# Substitutions in a minibinder against a MerR-type protein

The target is an HTH merR-type domain-containing protein from Bradyrhizobium.

Target sequence: MTSIRFDLEIAEACKTAQVPYEDFVSTVMAGSYPCLPGVAPGSSRRFDDTDLLALYIYGRLLAFGFGALRAGEYACRAHAVLKSQAQAESVSIALTADGGKRVVVEQESSLPPPAKLPEKIQFDIGAIRQLLQRSIEGRTAEPA

Starting minibinder sequence: MSRIERGLKRLREIGATALEVFDFEPDEHIVRLKAEDGGRELVFAIKVPKEEAARVKDKEEALALLEANPDKVNAAERPLN

Structure prediction before any mutation:
Amino acid sequence: MTSIRFDLEIAEACKTAQVPYEDFVSTVMAGSYPCLPGVAPGSSRRFDDTDLLALYIYGRLLAFGFGALRAGEYACRAHAVLKSQAQAESVSIALTADGGKRVVVEQESSLPPPAKLPEKIQFDIGAIRQLLQRSIEGRTAEPA
Amino acid sequence: MSRIERGLKRLREIGATALEVFDFEPDEHIVRLKAEDGGRELVFAIKVPKEEAARVKDKEEALALLEANPDKVNAAERPLN
């Protein structure tokens, strides 16, 4: 167990993943973030490692100019892939030349699928994990 | 009349199909109404103290809460399918 396991409340999760808190709240209120982690009765809502990866991707999609509905949808499709494939090295959102009407979130593979898609946004999951790790360590290493 | 107030008037006219009340932050809950309008889903939500959310017993009380606070309402539309 060499990696840190995240367990963060919403405000801290947004800071760690570099997501504007109010943008995320607005997306959640609209019901556009279907992989919002559940909350146990009497407990605060907690974000784990996979939740933070998805949240980071959501924030980057917003920064690329995606609307909240699509950013939430695609981030949560990535969440589902990463939950089932904890060792995934990358996740891609493929955009088609005909306007990107449907985007497939795919895990990178050593063989198929071929590079037939004209555009994709690839996320290096290992690098994102390291970025999230440094983000939380930077805050906890600076006392008041 | 604001866009939100016009939307809430439409929601009252067509009737909500769903009411959701759920935790968001420790002391604040979200009250959300959904409706179907011409192949689209309309969504209206407000974040309020949990004590206020606890008093919302049905769709009418939720809609009244939204109507009383249009400046705090979040609204969205999306295709049903």

Every structure and outcome described here is a computational prediction, and none is a laboratory measurement.

## The strands facing target M29

The first design combines F22L and F24Y in strand 1 with A45S in strand 3, and shows a predicted loss of affinity relative to the starting binder. Position 22 has no stable contact with either side chain. Y24 keeps the packing of binder F24 against target I10, V25 and V28 and adds a hydrogen bond to target Y21, while binder E25 loses its own bond to that residue. S45 stays against target M29 and adds a hydrogen bond to its backbone, and binder P26 now meets target S43. The new hydroxyl groups may cost more to bury than their bonds repay, although their effects cannot be separated. The starting design is retained.

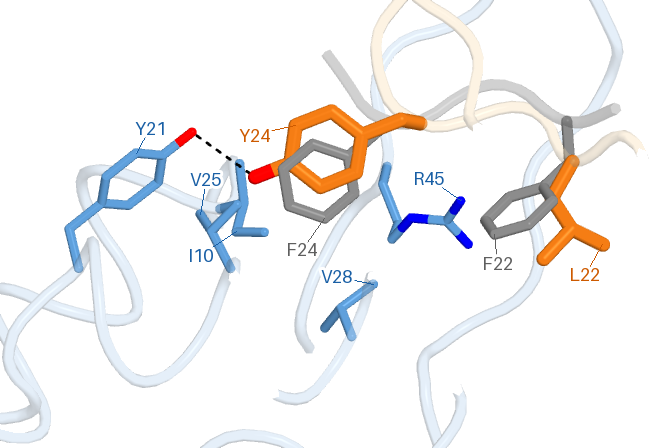
F24Y and F22L with target I10, Y21, V25, V28 and R45, showing old side chains in gray, new ones in orange and target residues in blue. Each close-up shows one of several predicted models, with close polar atoms joined by dashes; the text follows the consensus of the predictions, so the two can differ.

One would expect the next design, with E5Y in helix 1, A45M in strand 3 and N74M in strand 4, to bind far more weakly than the start. Beforehand, binder A45 and N74 both lie against target M29, N74 hydrogen-bonds to target S26, and E5 has no lasting contact. The variant cannot be placed reliably on the target, so crowding by methionine at position 45 is only a possible explanation.

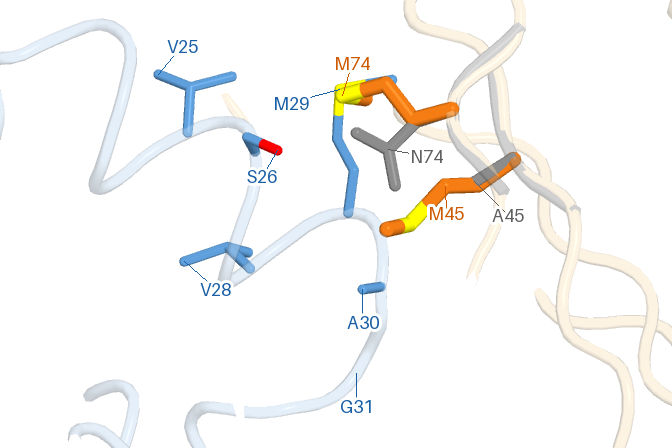
N74M and A45M, laid onto the earlier pose beside target S26, V28, M29 and A30.

Together, R32Q in strand 2, K47V in strand 3 and N74P are predicted to be very harmful to binding. In the starting binder, R32 hydrogen-bonds to the backbone of target V28 and M29, and K47 rests against target M29. No dependable complex emerges for the variant. Glutamine may fall short of those backbone groups, and proline, which lacks an amide hydrogen, may disturb strand 4.

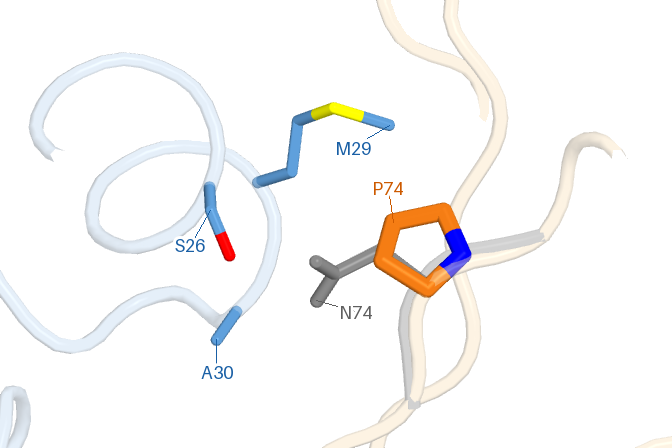
N74P, superimposed on the earlier pose with target S26, M29 and A30.

The binder carrying A45L and K47F shows a large predicted loss of affinity against the start. Both original side chains touch target M29, and with their replacements the binding arrangement becomes uncertain. Hydrophobic groups generally suit methionine, but two bulky ones on the same face of strand 3 may leave it too little room.

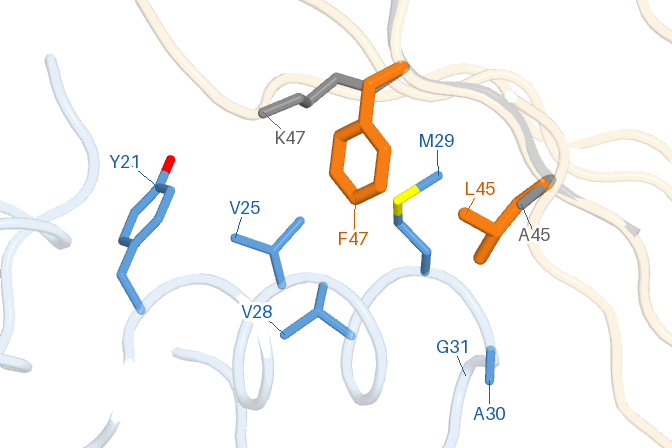
K47F and A45L, laid onto the earlier pose near target Y21, V25, M29 and A30.

With N74L alone, one would expect tighter binding than with the starting design. The hydrogen bond from asparagine to target S26 disappears, but leucine keeps the contact with target M29 and extends its packing to target S26 and A30. Nonpolar coverage of this helix appears to be worth more than a polar bond that competes with water. This becomes the best design so far, and L74 is carried forward.

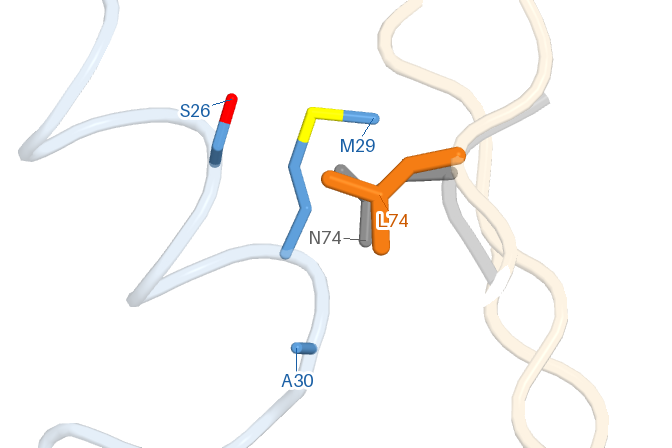
N74L beside target S26, M29 and A30.

## Strand 1 and positions beyond it

Combining D23P in strand 1, R32Q, and A76L in strand 4 is predicted to be very harmful relative to the best design so far. Binder D23 normally touches target V39 and makes a backbone hydrogen bond to target R45, whereas A76 only grazes target A30. The variant has no trustworthy placement. Proline could disrupt that backbone bond while glutamine weakens the bonds made by binder R32.

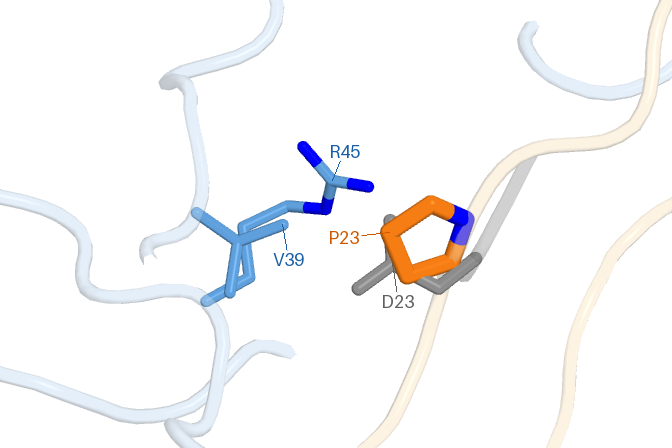
D23P with target V39 and R45.

The binder carrying D23E, along with L42K and K47L in strand 3, shows a predicted gain in affinity over the best design so far. E23 keeps the backbone bond to target R45 and exchanges packing against target V39 for a hydrogen bond to the backbone of target G42. L47 touches target M29, where lysine also reached target V25, and binder position 42 makes no stable contact before or after. Either the longer reach of glutamate or an uncharged neighbour for the methionine could account for the gain. All three substitutions are kept.

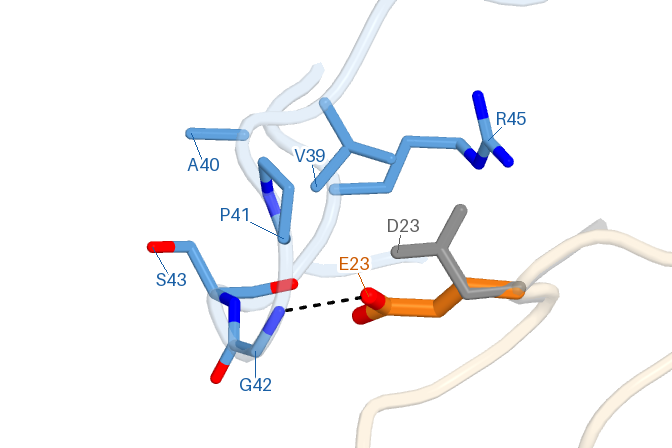
D23E with target V39, G42 and R45 and their neighbours.

One would expect a design with E23D and E25S to bind more weakly than this new best. D23 gives up the bond to target G42, returns to target V39 and adds a salt bridge to its backbone bond with target R45. S25, like the glutamate before it, only brushes target I10 and Y21. Elsewhere, binder F22 gains contact with target V28, and binder P26 parts from target S44. The new salt bridge does not ensure a better interface, and the pair is set aside.

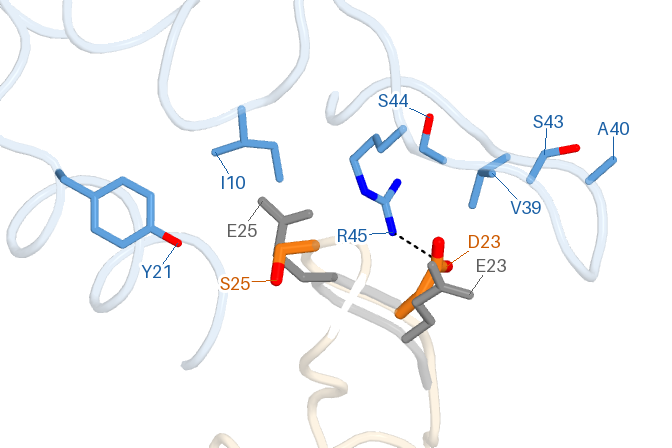
E23D and E25S with target I10, Y21, V39, S44 and R45.

I4T, in helix 1, is predicted to be of little consequence for binding. Neither isoleucine nor threonine makes a persistent contact with the target, which is consistent with that result. The best design so far keeps I4.

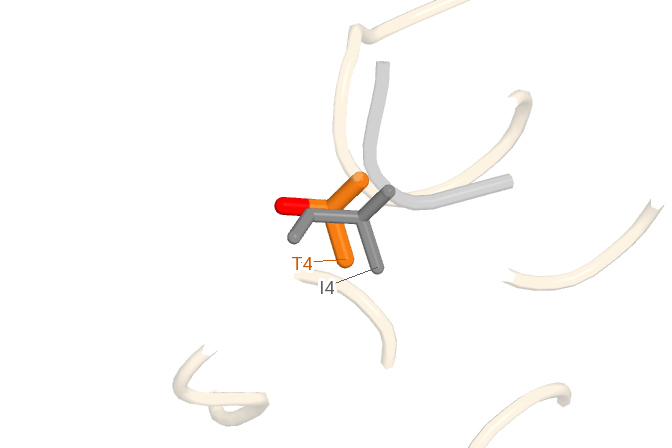
I4T, with no target residue near enough to be drawn.

## Side chains along the target helix

The binder carrying F24L and R32I shows a large predicted loss of affinity compared with the best design so far. These substitutions remove both the aromatic ring lying against target I10, V25 and V28 and the guanidinium group at the backbone of target V28 and M29. No reliable pose remains. Leucine may fill the hydrophobic patch less completely, and the isoleucine side chain cannot donate hydrogen bonds, so either could be responsible.

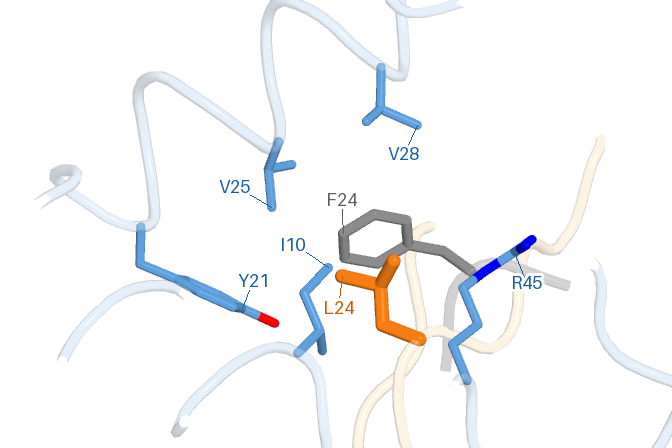
F24L among target I10, Y21, V25, V28 and R45.

One would expect the L74R variant to bind more weakly than the best design so far. Arginine still lies against target S26 and M29 and restores a hydrogen bond to that serine, but it loses the contact with target A30. As in the comparison with asparagine, broader nonpolar packing seems more valuable here than the hydrogen bond. Leucine stays.

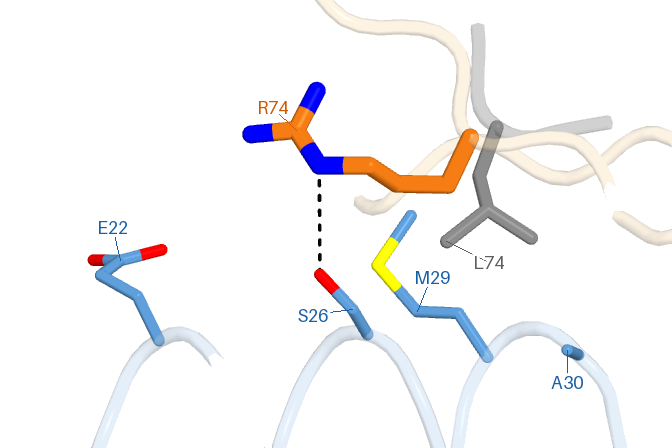
L74R with target E22, S26, M29 and A30.

Rewriting strand 1 with E23W, F24Q and E25W is predicted to be severely harmful to binding. In the best design so far, E23 bonds to target G42 and R45, binder F24 covers the hydrophobic patch, and E25 makes only glancing contact. The variant's position on the target is unresolved. Polar glutamine is plausibly a poor match for the patch, and the flanking tryptophans may be hard to accommodate.

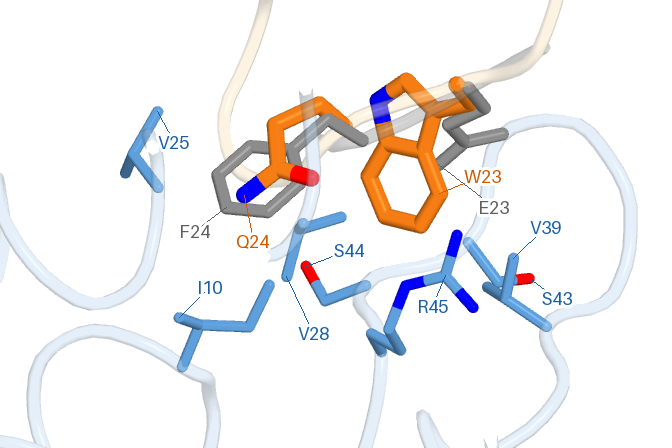
F24Q and E23W, laid onto the earlier pose with target I10, V25, V28, V39 and R45.

## The junction of strand 1 and its loop

The binder carrying P26D, in the loop after strand 1, together with A45M shows a large predicted drop in affinity from the best design so far. Before the change, P26 rests against target S44 and A45 against target M29. Afterwards no convincing complex is found. Aspartate may loosen the loop, but the result also resembles those of the earlier designs that enlarge position 45, suggesting that space there is limited.

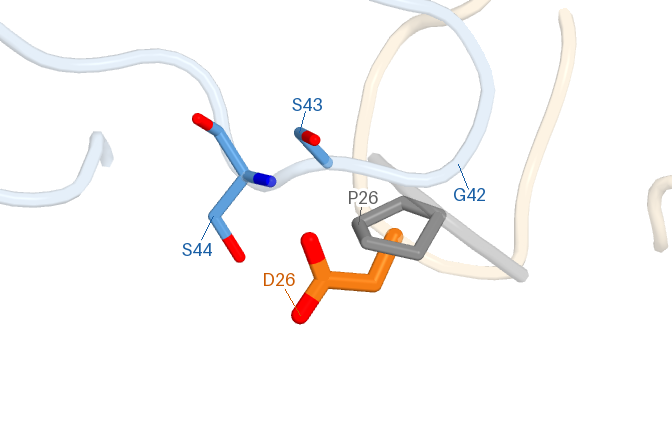
P26D, superimposed on the earlier pose beside target G42, S43 and S44.

With E25P in strand 1 and A64R in helix 3, one would expect tighter binding than with the best design so far. Where glutamate only skims target I10 and Y21, proline packs against target Y21 and V25. The neighbouring binder F24 now also reaches target F24, L36 and R45, although binder E23 loses its bond to target G42 and binder P26 leaves target S44. Position 64 has no stable contact in either form. Proline is therefore the likelier cause, perhaps by seating the adjacent ring more deeply, but it is not tested alone. Both substitutions are carried forward.

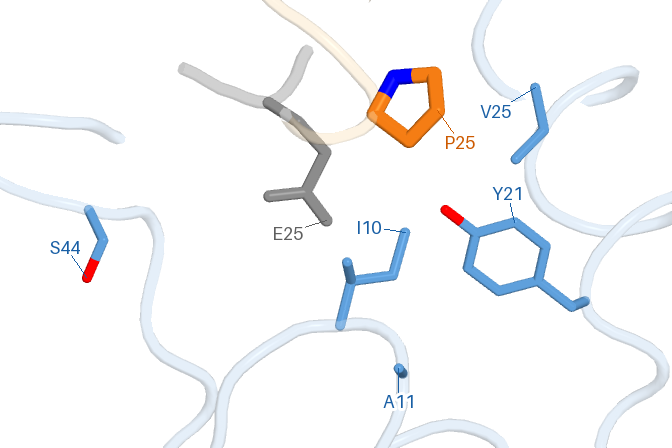
E25P with target I10, A11, Y21, V25 and S44.

## The target backbone from V28 to A30

R32I, paired with I46L in strand 3, is predicted to be very harmful relative to the updated design. Binder I46 has only marginal contact with target M29, whereas R32 bonds to the backbone of target V28 and M29. The variant cannot be positioned with confidence. Loss of the arginine is the more plausible cause, because carbonyl groups near the end of a helix are often free to accept its hydrogen bonds.

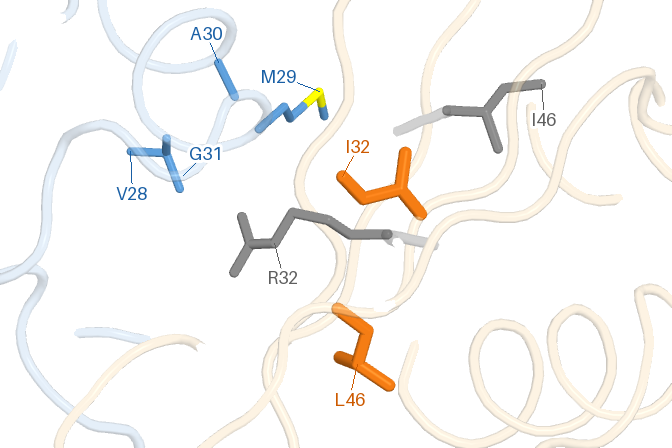
R32I and I46L with target V28, M29, A30 and G31.

The binder carrying I30V in strand 2, L47P in strand 3 and R78I in strand 4 shows a large predicted loss of affinity against the best design so far. Binder I30 ordinarily touches target V28 and M29, and L47 touches the same methionine. R78 hydrogen-bonds to target S32 and the backbone of target A30 while lying against target L69. With no credible pose for the variant, reduced packing, a strand distorted by proline and lost hydrogen bonds all remain possible causes.

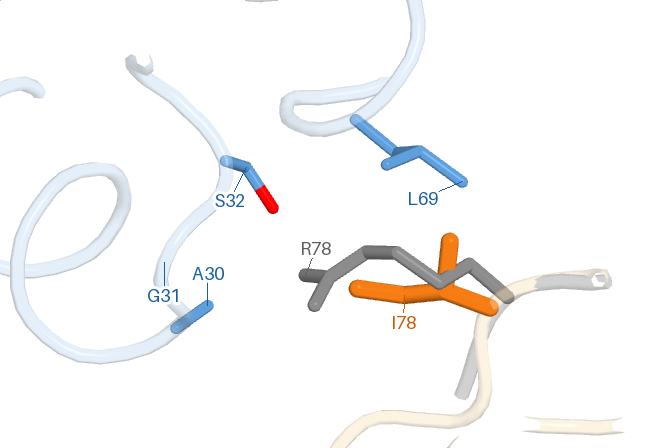
R78I, laid onto the earlier pose with target A30, G31, S32 and L69.

## The interface as a whole

The best design overall carries D23E, E25P, L42K, K47L, A64R and N74L. Its interface is modelled with confidence, and it is predicted to bind far better than the start.

Final sequence: MSRIERGLKRLREIGATALEVFEFPPDEHIVRLKAEDGGREKVFAILVPKEEAARVKDKEEALRLLEANPDKVLAAERPLN

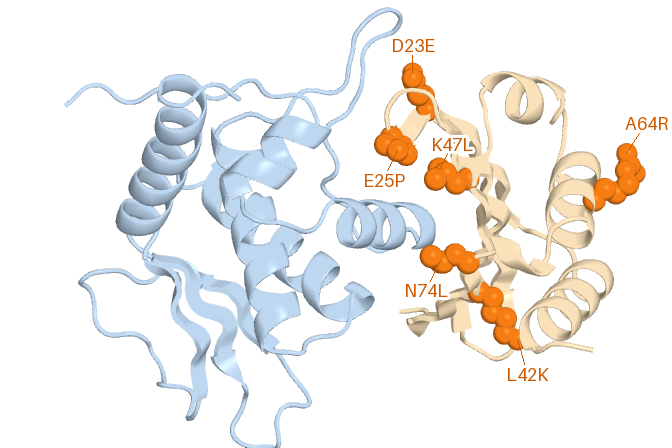
The whole final complex, with the target in pale blue, the binder in pale orange and side chains that differ from the start as orange spheres.

The predictions favor a binder that surrounds target M29 with aliphatic side chains, here I30, A45, L47 and L74, with V43 against target A30. Leucine at position 74 has the most direct support, since it outperforms asparagine and arginine in single substitutions. On strand 1 they favor phenylalanine at position 24 for the patch around target I10, V25 and V28, proline at 25 against target Y21, and glutamate at 23 with its backbone bonded to target R45. Arginines at binder positions 32 and 78 supply hydrogen bonds to the backbone at the end of the target helix.

The predictions disfavor replacing binder F24 or R32, enlarging A45, and placing proline at positions 23, 47 or 74, although each of these cautions rests on combined substitutions. They also argue against giving up close nonpolar packing on the target helix merely to gain a hydrogen bond.